The target is the Clp R domain of ClpB, a chaperone from Blochmanniella floridana that belongs to a family known for untangling protein aggregates.

Target sequence: LDRFDRSFQLALSDAQSIAIGKDNQFIEPVHVMYTFLKEKKYKSIRNLLIHAGSNVDQLYKSVEQVCNDLPRVESVDGDREVQCSHALVKILNLCDKLAQKYHSNIIFSEVFIIAALQSQDVLSILLKKSGIVKELLEKLVQYEQSN

The site spans two mostly helical stretches of the target, N47 to Q58 and V133 to N147. It offers leucines, the rings of H51 and Y143, and polar or charged groups such as N55, K139 and E144. Facing it is a 65-residue minibinder with two helices.

Starting binder: MLTLEELFEKAEEKIEKAIEEQKKDYLEFYGVDEDSEDFKEYFENFRVGQIRAEVMAEVLEEAEQ

Predicted structure:
């Protein structure tokens, strides 16, 4: 976590807040993506998606609907913390591996998109359906990491 | 060498031109207007993204030469 870029750390914190606010059992990959698409401070992520071929408005609607359809839990104790889902942990581990592949000491939030595309999570399906050209996205991220 | 954002800026005029040219061709060929559901369903929802990716791939290829 301490090798994750500050923007990425903020996105994970924001995703936790969303999961808590929606009474979801886990922080899911779609919570993280919802954060990236909703908040103006993640404009660079939206811009990257747009130039990789994504219909970002449709992606946002799809991600929002999946978030709204996630199971809700009843809290019987006071404050609760929401844990990362197994799917999200796998994607974050892929982010670490991608950062190593790019020879980067910092795990930047842009690699989350590539990791999600390689995952078995529903987010991978949403990203593909939005029109992302995966090979182009990978090249754009590698270009950014090299410059 | 250009930053990613500078690369996007370089590509924007070319992307906009390609979108407008293909939009004009679509509207003329099918005899529909921009408000039609067929146009929105196909062109705005899907074709625009494809055009953007095609131009972006070309611009990136040139930048890496």

All structures and binding effects described here come from computation, not experiment. Each step mutates the template, the best binder so far, and is compared with it.

What happens with L4→P, F8→L and E64→Y? Binder L4 rests against target L140 and E144, F8 nestles among target N47, L48, H51 and L140, and E64 grazes target Y143.

Prediction: The variant is far less likely to bind, by the model, which cannot place it reliably. Proline may disturb the first helix, and leucine may underfill the space left by F8, but the effects cannot be separated.

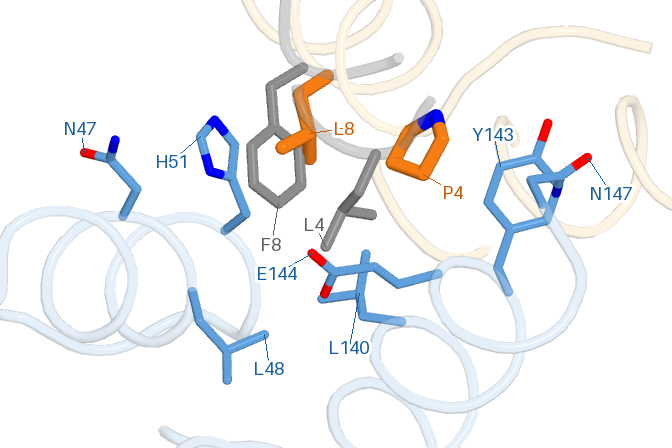
L4→P and F8→L near target L48, H51, L140 and E144, with old side chains gray, new ones orange and target residues blue. Here and below, any dashes link polar atoms that lie close in one sampled model; the text goes by what most predictions agree on, which may be fewer bonds.

How about A53→M with L60→N? Binder A53 touches target V133, while L60 lies against target K139, L140 and Y143.

Prediction: The pair is computed to be strongly unfavorable, leaving no dependable binding arrangement. Asparagine puts a polar amide where leucine met a greasy surface, and methionine may crowd the alanine's niche.

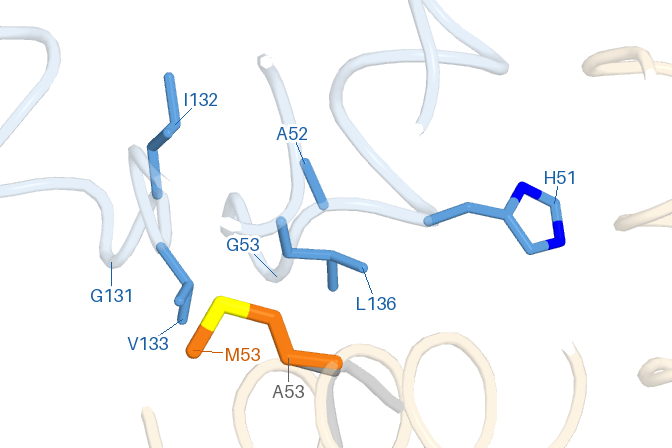
A53→M near target G53, V133 and L136, overlaid on the template's pose.

What follows from F8→Y, A57→Y and L60→G? Binder F8 and L60 both reach target L140, and A57 just brushes target L136.

Prediction: These mutations are expected to reduce affinity sharply, and the binder's position becomes uncertain. Glycine removes the leucine's contact surface and tends to weaken helices, while the tyrosines add bulk that may not fit.

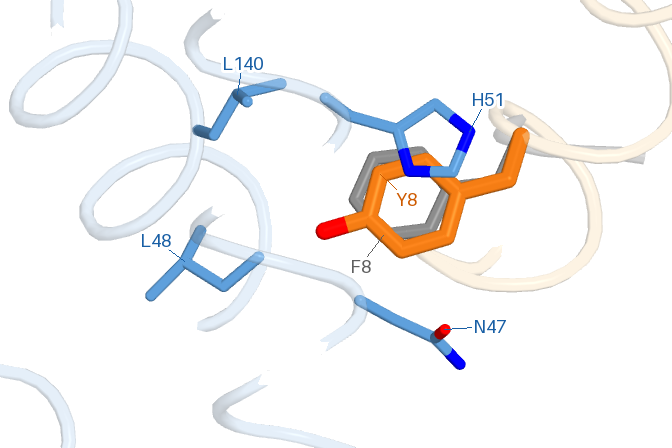
F8→Y among target N47, L48, H51 and L140.

What do L2→F, R52→L and E64→G do? The backbone of binder L2 hydrogen-bonds to target Y143, R52 lies along target I50 and H51, and E64 skims Y143.

Prediction: Binding is far less likely, by the model. F2 keeps the backbone bond, but L52 reaches only H51 and G64 has no lasting contact. Binder F8 and M56 both lose target L140, and N45 now bonds to target N55 through its side chain instead of its backbone. The binder may sit less snugly overall.

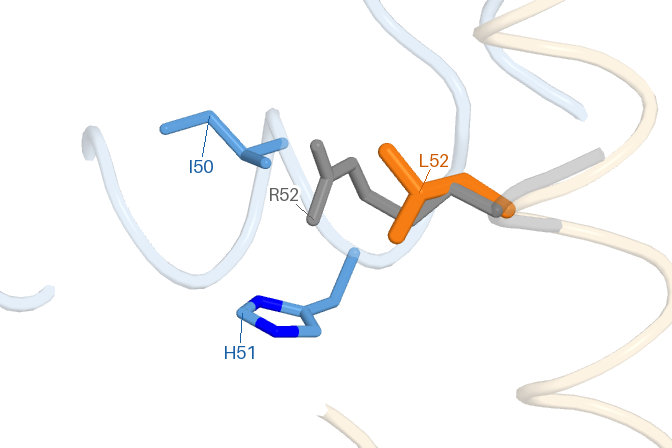
R52→L beside target I50 and H51.

Where does L60→N lead when paired with E64→D? Binder L60 covers target K139, L140 and Y143, and E64 sits at the edge of that tyrosine.

Prediction: A large reduction in affinity is expected, with no trustworthy docked structure. Every replacement of L60 so far has had this result, which suggests a need for its hydrophobic bulk, although it never changes alone.

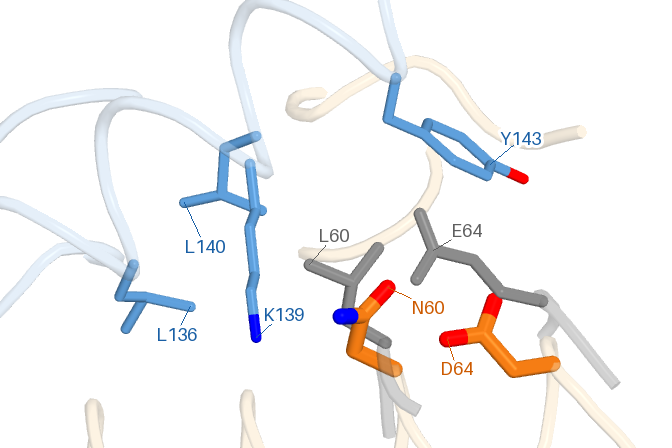
L60→N and E64→D near target K139, L140 and Y143, overlaid on the template's pose.

What is the effect of T3→M, L4→I and A53→Q? Binder T3 lightly touches target Y143, L4 meets target L140 and E144, and A53 meets target V133.

Prediction: The set is computed to be unfavorable. M3 reaches target N147, I4 keeps the leucine's partners, and Q53 adds target G53. However, binder E5 now lies near target E144, and repulsion between these acids may outweigh the added contacts.

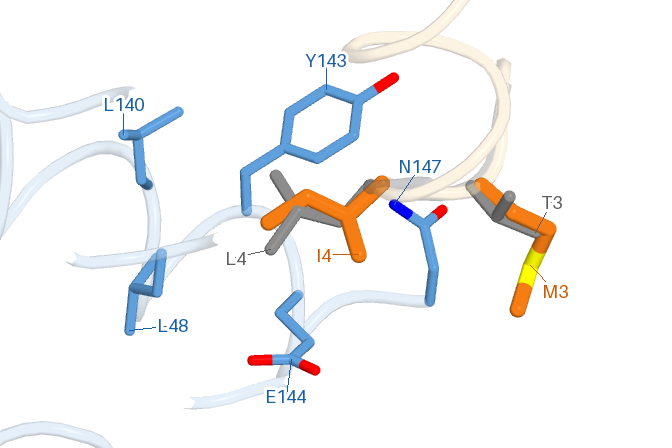
T3→M and L4→I near target L140, Y143, E144 and N147.

Do M1→Y and L2→P make a difference? Binder M1 leans on target N147, and L2 bonds through its backbone to target Y143.

Prediction: Expected affinity is about unchanged, and the template stays. Y1 only grazes Y143 and N147, while P2 preserves the backbone bond. Proline can still accept a hydrogen bond at its carbonyl, which may explain the tolerance.

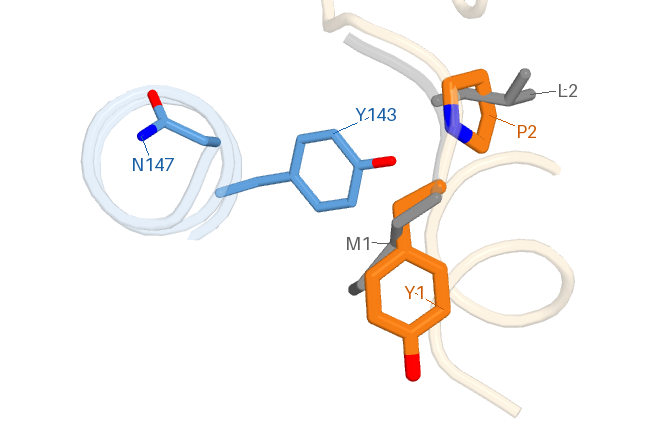
M1→Y and L2→P beside target Y143 and N147.

What comes of N45→G with R52→Y? Binder N45 makes a backbone hydrogen bond to target N55, and R52 runs alongside target I50 and H51.

Prediction: The pair is expected to enhance affinity, and both mutations enter the template. G45 keeps the bond, and Y52 keeps both partners, though binder M56 loses target L140. A flat ring may cover I50 and H51 better than flexible arginine or shorter leucine, but glycine could equally be responsible.

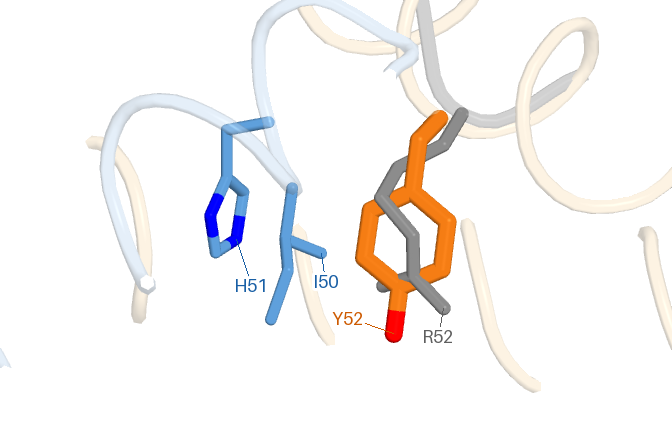
R52→Y beside target I50 and H51.

How does the new template respond to G49→K and E64→K? Binder G49 is in slight contact with target G53, as E64 is with target Y143.

Prediction: The two lysines are computed to be highly unfavorable, and the model finds no convincing placement. K49 may need more room than this close approach allows, and K64 reverses a charge not far from target K139.

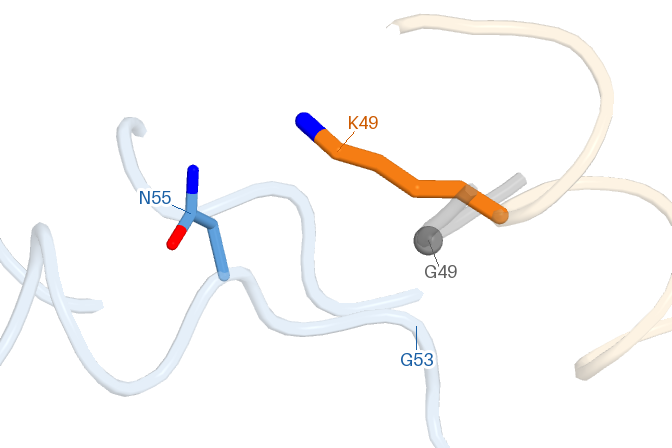
G49→K near target G53 and N55.

What about L2→M, L4→E and K23→R? Binder L2 holds its backbone bond to target Y143, L4 now touches target L140, Y143 and E144, and K23 has no regular partner on the target.

Prediction: By the model, this variant is much less likely to bind, and its position is unresolved. The plausible cause is E4, which would set a negative charge beside target E144.

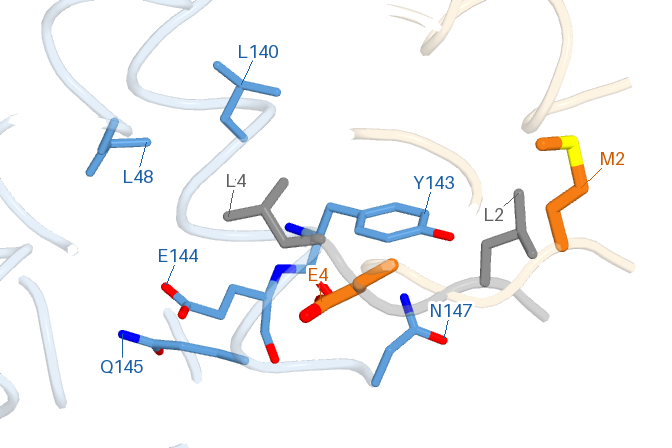
L4→E and L2→M near target L140, Y143 and E144, overlaid on the template's pose.

What results from E12→V and I15→Y? Binder E12, initially hydrogen-bonded to target H51, has no steady contact in this template, and I15 only brushes H51.

Prediction: Affinity is expected to fall steeply. Y15 presses against H51, and V12 makes no lasting contact. Binder M56 regains target L140, but F8 loses it. The added ring may unsettle F8, and valine is also a poor helix former.

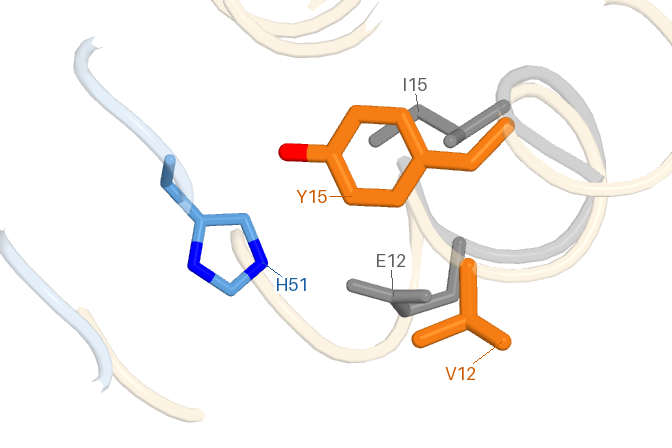
E12→V and I15→Y around target H51.

How do L2→V, I15→T and E44→R fare? Binder L2 bonds to target Y143, I15 grazes target H51, and E44 grazes target N55.

Prediction: Together they are computed to be very unfavorable. V2 retains the backbone bond, T15 drops out of contact, and R44 stays marginal. Binder M56 gains target L140, but L4 loses it, and G45 loses its bond to N55. That missing bond may loosen one end of the interface.

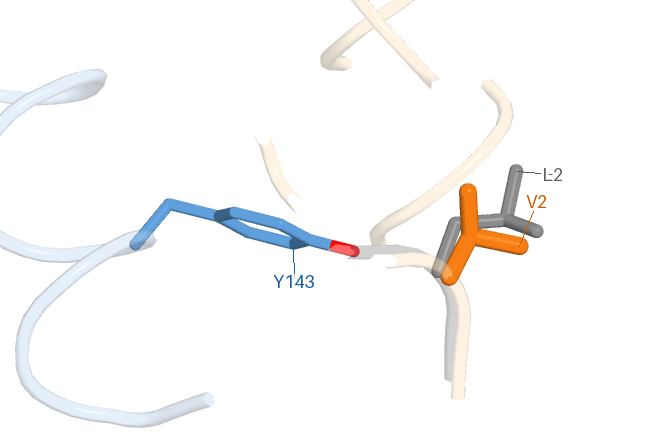
L2→V beside target Y143.

What happens with L4→R and A53→S? Binder L4 sits against target L140, Y143 and E144, and A53 makes faint contacts with target H51, A52, G53, V133 and L136.

Prediction: Binding is about as likely as before, by the model, so the template stands. R4 keeps the leucine's partners, forms salt bridges with target E110 and E144, and hydrogen-bonds to the backbone of L140. S53 meets V133, and binder M56 regains L140. The cost of stripping water from charged groups may cancel the benefit of the salt bridges.

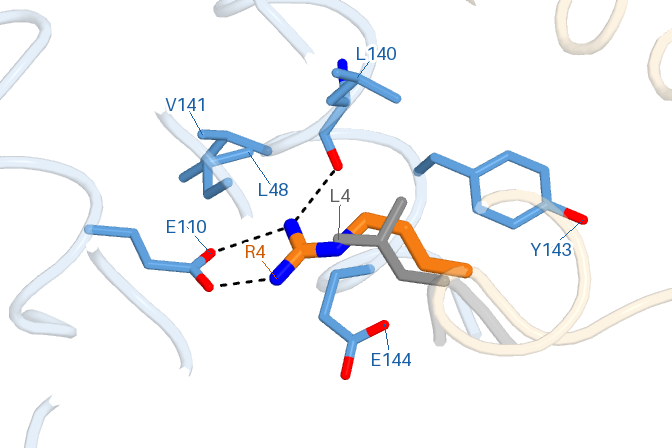
L4→R near target E110, L140, Y143 and E144.

And with L4→Y, A53→V and E64→L? Binder L4 again starts against target L140, Y143 and E144, A53 lightly contacts the region around target V133, and E64 skims Y143.

Prediction: The combination is expected to reduce affinity greatly. Y4 touches L140 and E144 and makes a backbone hydrogen bond with target N147. V53 meets target V133 and L136, and binder L64 and A63 settle on Y143. Yet binder F8 loses L140, so the added bulk may shift it out of place.

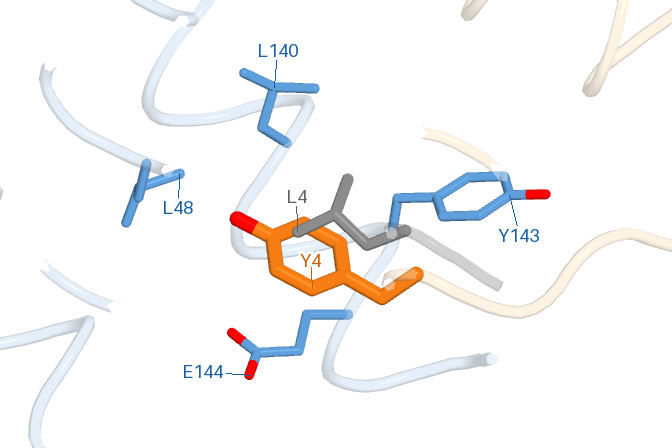
L4→Y near target L48, L140, Y143 and E144.

What do L2→P, E12→D and F39→Y bring? Binder L2 has its backbone bond to target Y143, while neither E12 nor F39 holds a steady target contact.

Prediction: The set is computed to be favorable, and all three mutations join the template. P2 keeps the backbone bond, D12 hydrogen-bonds to target H51, and Y39 stays off the interface. Binder M56 regains target L140 as L4 loses it. The shorter acid may hold H51 more steadily, though no mutation is isolated here.

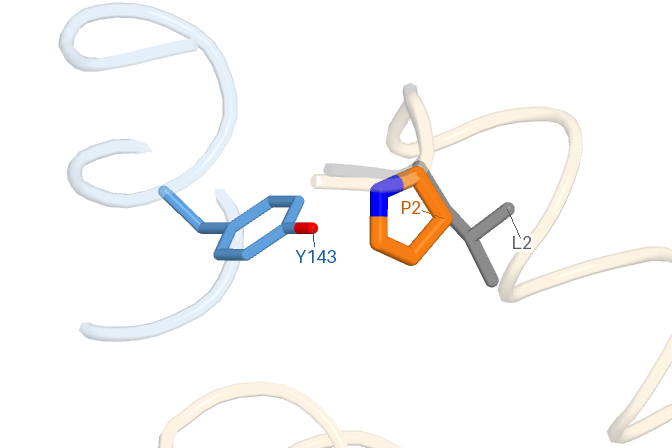
L2→P beside target Y143.

What is the effect of G45→S, G49→K and E64→K? Binder G45 bonds through its backbone to target N55, G49 brushes target G53, and E64 now rests on target Y143.

Prediction: The variant is far less likely to bind, by the model. S45 loses the bond, K49 lies against target S54 and N55, and K64 leaves Y143 for a faint contact with target K139. Binder E5 gains a hydrogen bond to target N47. The same two lysines fared badly before, again suggesting crowding or charge repulsion.

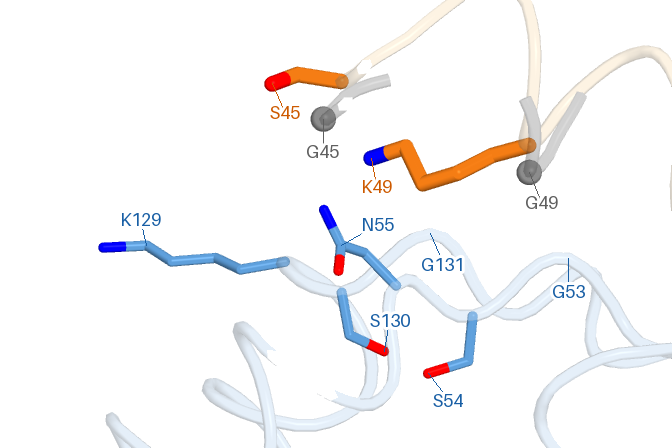
G49→K and G45→S near target G53, S54 and N55.

The best design overall carries L2→P, E12→D, F39→Y, N45→G and R52→Y. It is predicted to bind better than the starting binder, with a confidently modelled interface.

Final binder: MPTLEELFEKADEKIEKAIEEQKKDYLEFYGVDEDSEDYKEYFEGFRVGQIYAEVMAEVLEEAEQ

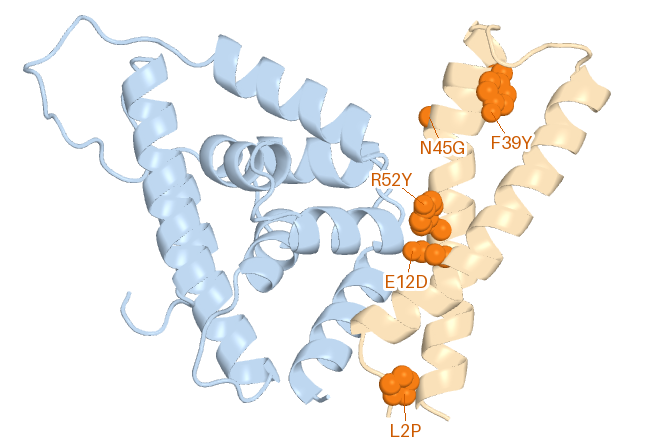
The final complex, with the target pale blue, the binder pale orange and side chains that differ from the start as orange spheres.

For this target, the predictions favor a hydrophobic core of binder F8, M56 and L60 around target L140, with L7 against target Y143. Around target H51, they favor an aromatic ring at binder position 52 and a short hydrogen-bonding acid at 12. Backbone bonds run from binder position 2 to target Y143 and from 45 to target N55, and proline and glycine, respectively, suit them. Binder position 4 accommodates leucine or arginine, 49 and 53 appear to need small side chains, and 64 is best left as glutamate.

The predictions argue against a small or polar residue at binder position 60, an acid near target E144, lysines at 49 and 64 together, and changes that pull F8 away from target L140. Because every step combines mutations, each preference remains an inference.